Fitting a nanobody to the helical face of a bacterial DUF1330 protein

How does a binder grip a surface that mixes oily side chains with polar ones? The target, a bacterial DUF1330 domain-containing protein, offers a mostly helical site where methionine, valine and phenylalanine lie beside glutamine and histidine. Covering the first kind releases water, while burying the second usually calls for hydrogen-bond partners. Nothing here is measured: every structure and outcome is a computed prediction.

The target sequence: MPKAVPAPMSLMKSPAPASRERGARGAETQQTPRRKPMPAYVVAMMSIHDPLTYREYTDRTPSTVKKYGGKFLTRGEPVTTVEGEEYKDRMVILQFPSMAQVQAWFADPAYQEAMAFRHAASTMQLLVVQEGGANTEDPNPNL

The starting nanobody: QVQLQESGGGLVQPGGSLRLSCAASGTISNIFIIGWYRQAPGKERELVASISNSDDTDYAESVEGRFTISRDNVKNTLYLQMNSLKPEDTAMYYCRDFARDSWGQGTQVTVSS

A model of the two together, with the target as the first chain:
């Protein structure tokens, strides 16, 4: 009977090499900006075939988004296609403080109930999440 | 679009262990959040455990410390290790893709007292 306690607790204890910080270095102190959590951007593209049912979704989502620190950057405004095939459907872009908050939002019971209306009323063409920041200052970003 | 298939359920004595498996038809690391629900007779489905594609986990209070969710991206399989099983854990267990709202058919776990 060896595994009564889950291993996740012991995994959380290994992240910091704190025992190495004994050198007295005054080079980069409080002025160095701390790396902040990368924001996460949700992009959703879908067609709506039942607008009345879809409103049940849109009525419920703002409070669930706010609960996890998110905000709408767009919410279905008209899209201008600059290049490629014309995009004619709905696009919504949200920003959350982190990937973890997007994941918590998706698992939230209130959002889960709202999502059923979206599934019933629309066809999702693309739903993706991208963390920002890693490449934005790199003059030679990975492709 | 994602097909999920559970296995590993069965009859076990109190205090025993089982490992449930959920095979996914696509690449499991592409599933944003996947997890396990259970439904006991006469009750509603309840969340048991979830894991994100970043390996962040969450557990229902009733199973924390006894159950462990994990995934194996090579085998394309989600697992639920259930230890110290109690009669209250008796239920049909389901694997679910949270975002697509896709469910498997379930696997029965029975803990006889």
């Amino acid at each position: 009977m060896p595994k009564a306690v889950p291993a996740p607790m012991s995994l959380m204890k290994s992240p910091a090499p704190a025992s190495r910080e004994r050198g007295a270095r005054g080079a980069e102190t409080q002025q160095t900006p701390r790396r902040k959590p990368m924001p996460a951007y949700v992009v959703a593209m879908m067609s709506i075939h039942d607008p009345l049912t879809y409103r049940e979704y849109t009525d419920r989502t703002p409070s669930t988004v706010k609960k996890y620190g998110g905000k709408f950057l767009t919410r279905g405004e008209p899209v201008t296609t600059v290049e490629g095939e014309e995009y004619k459907d709905r696009m919504v872009i949200l920003q959350f403080p982190s990937m973890a908050q997007v994941q918590a939002w998706f698992a939230d019971p209130a959002y889960q109930e709202a999502m059923a209306f979206r599934h019933a009323a629309s066809t999702m063409q693309l739903l993706v999440v991208q963390e920002g920041g890693a490449n934005t200052e790199d003059p030679n970003p990975n492709l | 679009q994602v097909q999920l298939q559970e296995s590993g359920g069965g009859l076990v004595q109190p205090g025993g262990s089982l490992r449930l498996s959920c095979a996914a038809s696509g690449t499991i690391s592409n599933i944003f959040i996947i997890g396990w629900y259970r439904q006991a007779p006469g009750k509603e489905r309840e969340l048991v455990a979830s894991i994100s594609n970043s390996d962040d986990t969450d557990y229902a209070e009733s199973v924390e410390g006894r159950f462990t969710i994990s995934r194996d991206n090579v085998k394309n399989t989600l697992y639920l290790q259930m230890n110290s099983l109690k009669p209250e854990d008796t239920a049909m267990y389901y694997c679910r893709d949270f975002a697509r709202d896709s469910w498997g058919q379930g696997t029965q776990v029975t803990v006889s007292s």

Numbering runs sequentially along each chain and follows no antibody scheme. Every edit is made to the nanobody, on the best design so far.

Ala99, in the binder's CDR3 loop, rests against the target's Phe106 and hydrogen-bonds through its backbone to the target's His119. Does Ala99→Trp help or harm the complex? It is predicted to do great harm. No reliable binding arrangement emerges, perhaps because the bulky indole cannot fit where a methyl group sat.

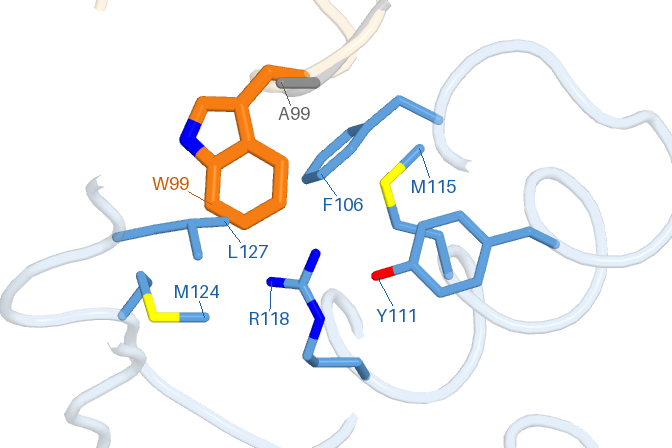
Ala99→Trp overlaid on the earlier pose near target Phe106, Tyr111 and Met115, with the old side chain gray, the new one orange and target residues blue. Each close-up shows one of several predicted models, with close polar atoms joined by dashes; only those that persist from model to model count as bonds in the text.

Phe32, in CDR1, nestles among the target's Met99, Val102, Gln103, Phe106 and Val129. Which binds more strongly, Phe32→Tyr or the starting design? The starting design, as modelled. The binder shifts, tyrosine loses Met99, and the binder's Asn53 loses its hydrogen bond to Gln103, although its Asp101 gains contact with target His119. A hydroxyl probably suits this oily patch poorly.

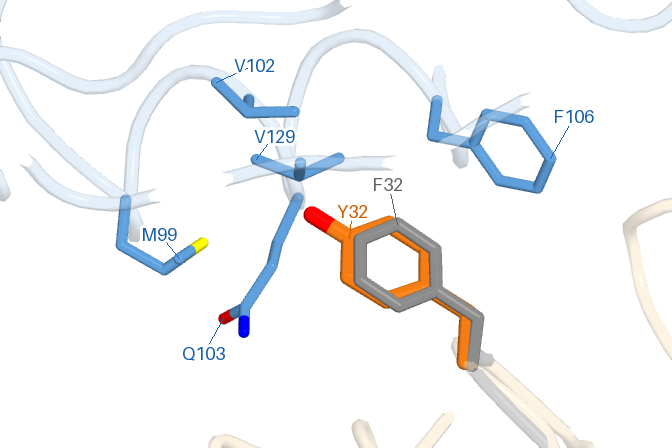
Phe32→Tyr among target Met99, Val102, Gln103, Phe106 and Val129.

Next door, Ile33 leans on the target's Gln103. Does Ile33→Tyr gain or lose affinity? It loses predicted affinity. The variant finds no convincing pose, so size is only a possible explanation.

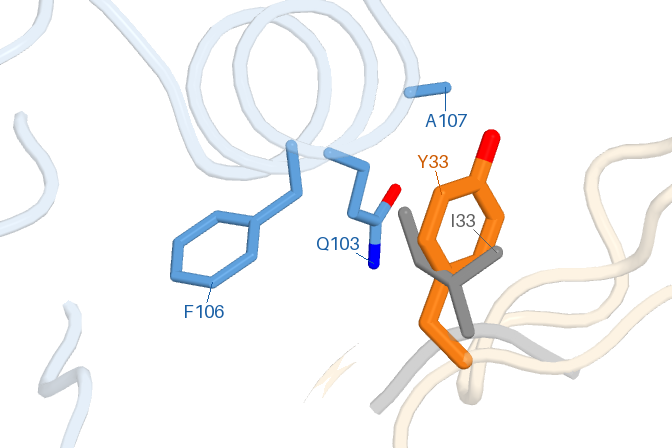
Ile33→Tyr beside target Gln103, Phe106 and Ala107.

Does Ile33→Phe, at that same contact with Gln103, raise, lower or preserve binding? It lowers computed binding sharply, again without a trustworthy pose. Both rings fare badly, which suggests that the hydroxyl alone is not the trouble.

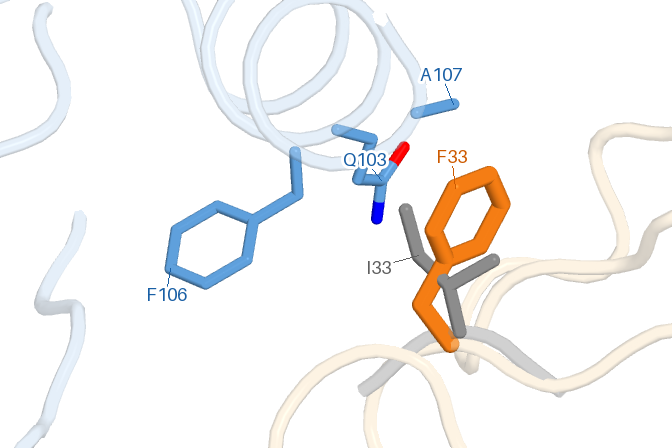
Ile33→Phe beside target Gln103, Phe106 and Ala107.

Ser52, in CDR2, both touches and hydrogen-bonds to the target's Gln103. Would a colleague be right to expect weaker binding from Ser52→Thr? No, it is predicted to bind more strongly, and the edit is carried forward. The pose adjusts, and threonine stays against Gln103 without the hydrogen bond. Its extra methyl may improve the fit or steady the loop.

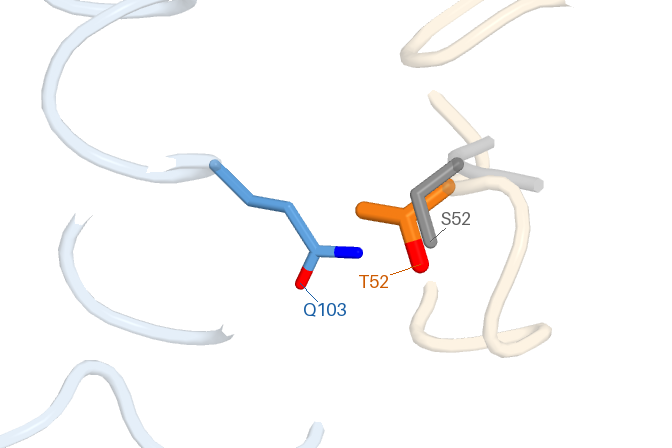
Ser52→Thr beside target Gln103.

Return to Ala99, with its contact to target Phe106 and backbone bond to His119. Is Ala99→Leu helpful or harmful? Harmful, in the prediction. Both interactions survive a shift in pose, and the binder's Phe98 even gains a backbone hydrogen bond to target Gln112. The contacts do not explain the loss, though together with tryptophan it suggests limited room.

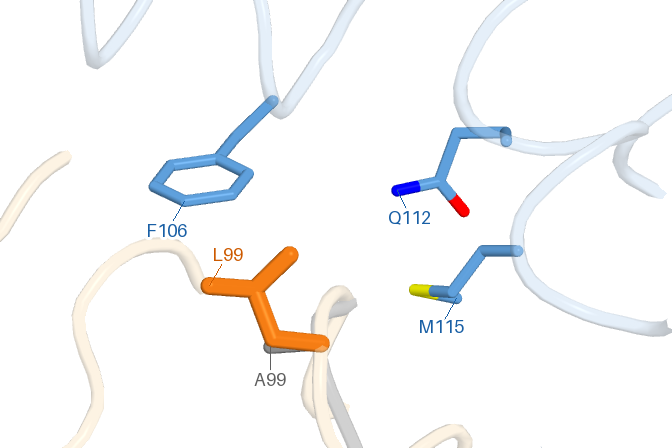
Ala99→Leu near target Phe106, Gln112 and Met115.

Phe98, in CDR3, lies against the target's Ala107. How does Phe98→Ile rank against the best design so far? It is expected to bind more weakly. Isoleucine meets target Gln112 instead, and the binder moves: its Asp101 gains contact with His119, but its Ile33 leaves Gln103 and its Arg96 loses a hydrogen bond to Gln112. The phenyl ring may help seat the neighbouring residues.

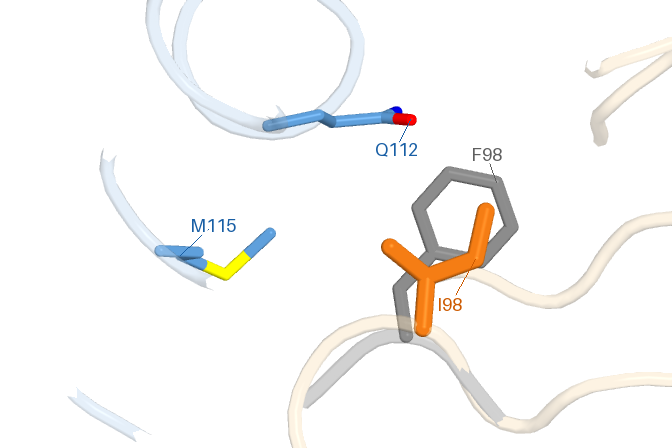
Phe98→Ile near target Gln112 and Met115.

Thr52 now sits against the target's Gln103. Does Thr52→His gain or lose affinity? Modelled affinity falls. In a shifted pose, histidine keeps the contact and restores a hydrogen bond to Gln103. Serine has that bond too, and both trail threonine, so shape seems to matter more here.

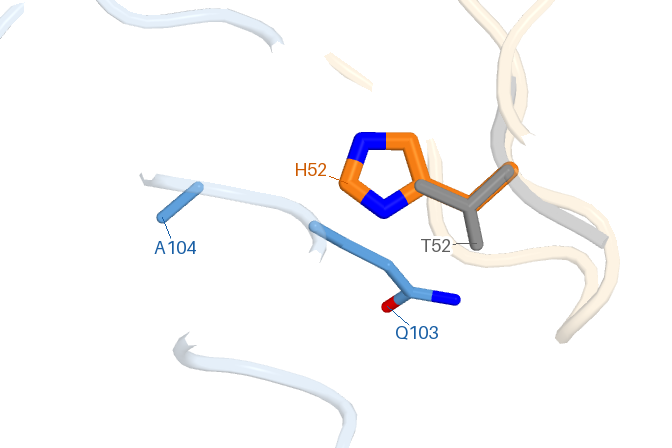
Thr52→His near target Gln103 and Ala104.

Phe32 still occupies the patch around the target's Met99, Val102, Phe106 and Val129. Will Phe32→Arg raise, lower or preserve binding? Predicted binding drops steeply, and no dependable complex is found. Burying a charge among these oily groups is probably costly, in keeping with the milder setback from tyrosine.

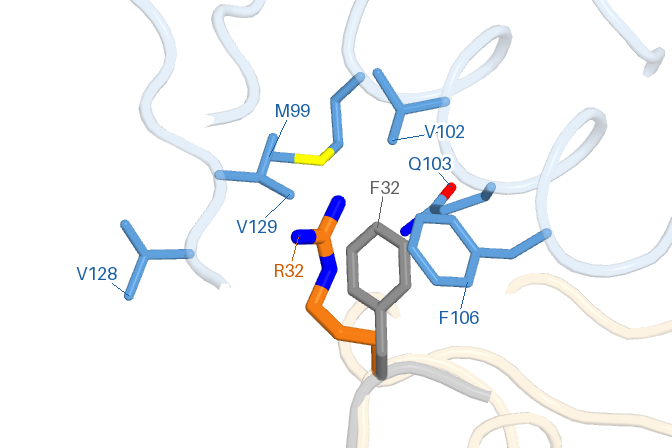
Phe32→Arg among target Met99, Val102, Gln103, Phe106 and Val129.

Asn53, in CDR2, hydrogen-bonds to the target's Gln103. Is it true that Asn53→Arg binds more poorly than the best design so far? Yes, according to the prediction. The pose changes and arginine only grazes Gln103. Its long chain probably carries the polar tip past a partner that the short amide can reach.

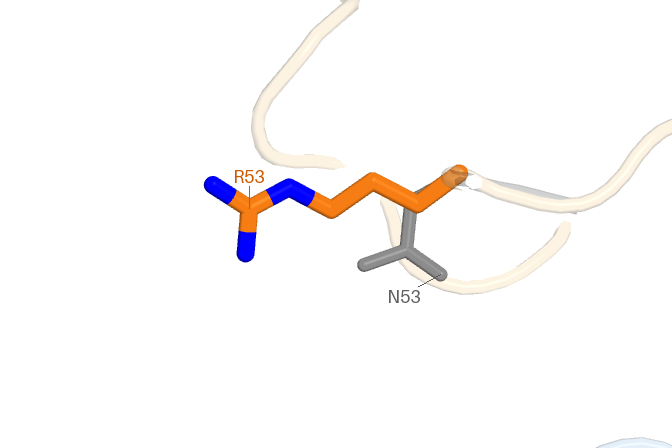
Asn53→Arg, with no target residue near enough to be drawn.

Its neighbour Ser54 also hydrogen-bonds to target Gln103. Does Ser54→Gly help or harm? It harms the modelled complex. The binder shifts, and glycine makes only a faint contact with Gln103. Losing the hydroxyl is a likely cause, and a more flexible loop may add to the cost.

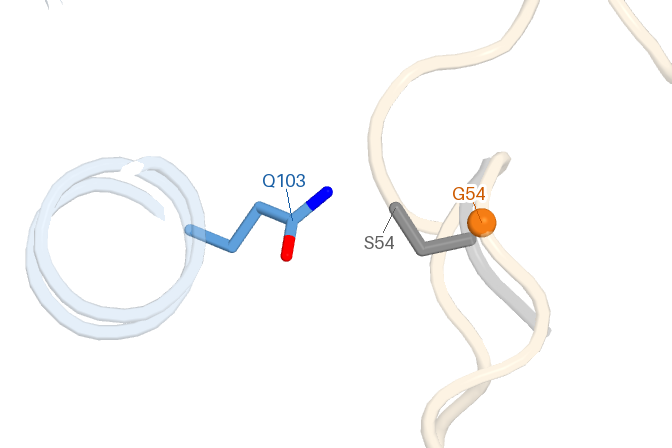
Ser54→Gly beside target Gln103.

Asp56, further along CDR2, just brushes the target's Gln103. Which is stronger, Asp56→His or the best design so far? The best design so far is predicted to be stronger. The pose moves, and histidine finds no lasting contact with the target. So faint an original contact hardly explains the decline.

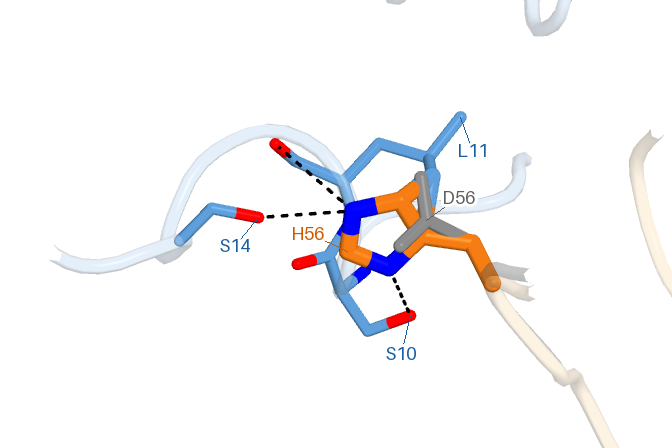
Asp56→His with target Ser10, Leu11 and Ser14.

Asp101, in CDR3, lies just within reach of the target's His119. Does Asp101→Thr gain or lose affinity? It gains predicted affinity and joins Thr52 in the best design so far. Threonine settles against target Ala116 and His119, and as the binder moves, its Phe98 gains contact with Phe106 and a backbone hydrogen bond to Gln112. A small neutral side chain probably lies against the helix more easily than a carboxylate, which is costly to strip of water.

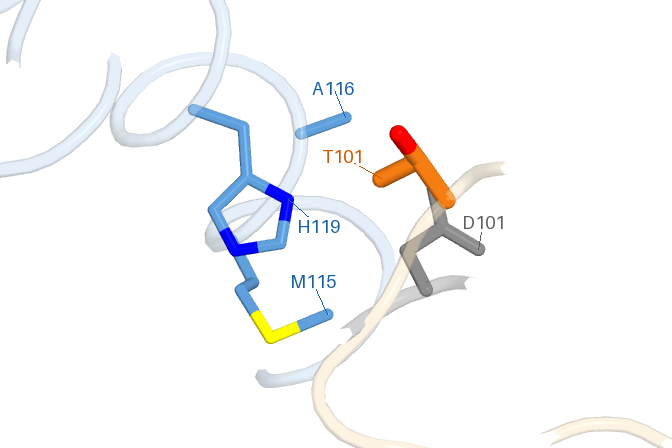
Asp101→Thr near target Met115, Ala116 and His119.

Ile33 now touches the target's Gln103, Phe106 and Ala107. Does Ile33→Leu raise, lower or preserve binding? It lowers it greatly in the prediction. Leucine keeps Phe106 and Ala107 but loses Gln103 as the pose shifts. The two residues are isomers, so size cannot be the whole story. Isoleucine branches next to the backbone, unlike leucine or either ring, and that shape may be what fits.

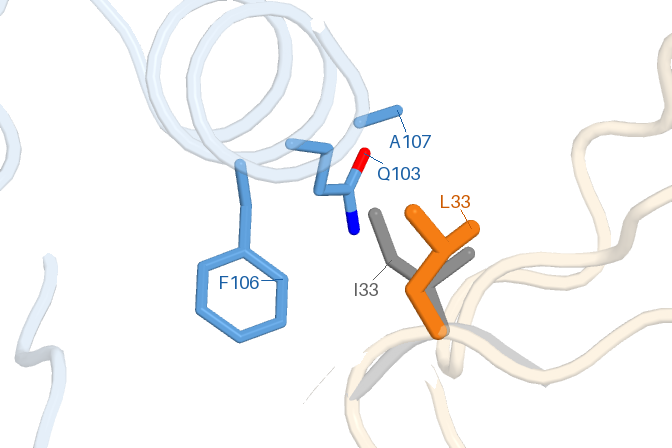
Ile33→Leu beside target Gln103, Phe106 and Ala107.

Phe98 now spans the target's Phe106, Ala107 and Gln112, with a backbone hydrogen bond to the last. Is a colleague right to suspect that Phe98→Tyr binds more poorly? Yes, predicted binding is far weaker. Tyrosine keeps only Phe106. In the altered pose, the binder's Tyr37 hydrogen-bonds to the backbone of Ala107 and touches target Pro109, and its Phe32 gains a backbone bond to Gln103. However, its Ser54 loses the bond to Gln103, and its Ala99 loses both Phe106 and His119. Making room for the hydroxyl seems to unseat CDR3.

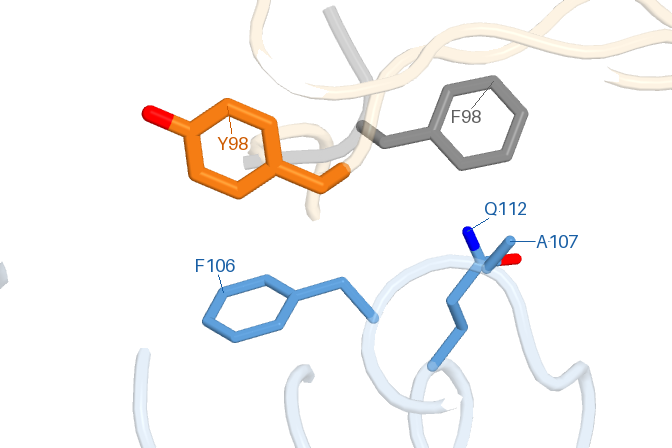
Phe98→Tyr near target Phe106, Ala107 and Gln112.

Arg100, in CDR3, skims the target's Met115 and His119. Is Arg100→Ser helpful or harmful? Neither: the computed effect is roughly neutral, and arginine stays. The pose shifts and serine only brushes His119, suggesting that neither side chain contributes much.

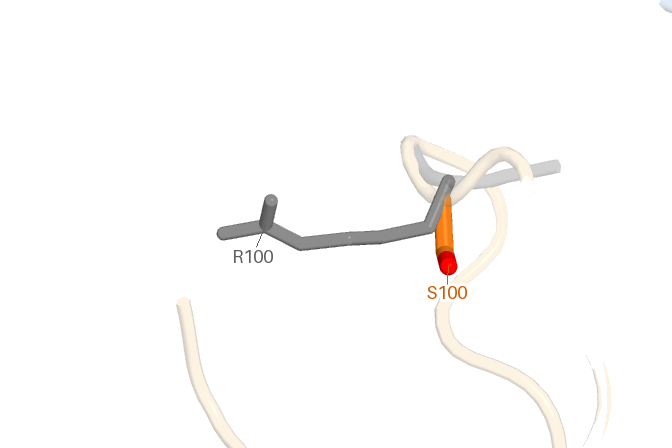
Arg100→Ser, with no target residue near enough to be drawn.

The best design overall carries Ser52→Thr/Asp101→Thr. It is predicted to bind far better than the starting nanobody, although confidence in its modelled interface is only moderate.

Its sequence: QVQLQESGGGLVQPGGSLRLSCAASGTISNIFIIGWYRQAPGKERELVASITNSDDTDYAESVEGRFTISRDNVKNTLYLQMNSLKPEDTAMYYCRDFARTSWGQGTQVTVSS

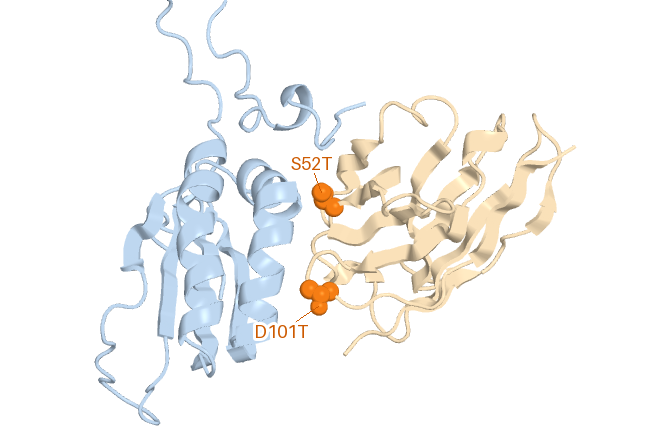
The final complex, with the target pale blue, the binder pale orange and the changed side chains, Thr52 and Thr101, as orange spheres.

So what does this target want from a binder? The predictions favor a closely fitted nonpolar core: the binder's Phe32 in the patch formed by target Met99, Val102, Phe106 and Val129, its Ile33 and Phe98 over Phe106 and Ala107, and its small Ala99 against Phe106. Around that core they favor short, neutral polar side chains, with Thr52 resting on target Gln103, Asn53 and Ser54 hydrogen-bonding to it, and Thr101 against Ala116 and His119. The binder's Arg96, never varied, and the backbone of Phe98 bond to target Gln112, while the backbone of Ala99 bonds to His119. Binder position 100 accepts serine about as well as arginine.

The predictions disfavor a hydroxyl on either core phenylalanine, arginine at binder position 32 or 53, rings or leucine at 33, histidine at 52 or 56, glycine at 54, isoleucine at 98 and added bulk at 99. On this surface, they appear to reward a precise fit more than an extra hydrogen bond.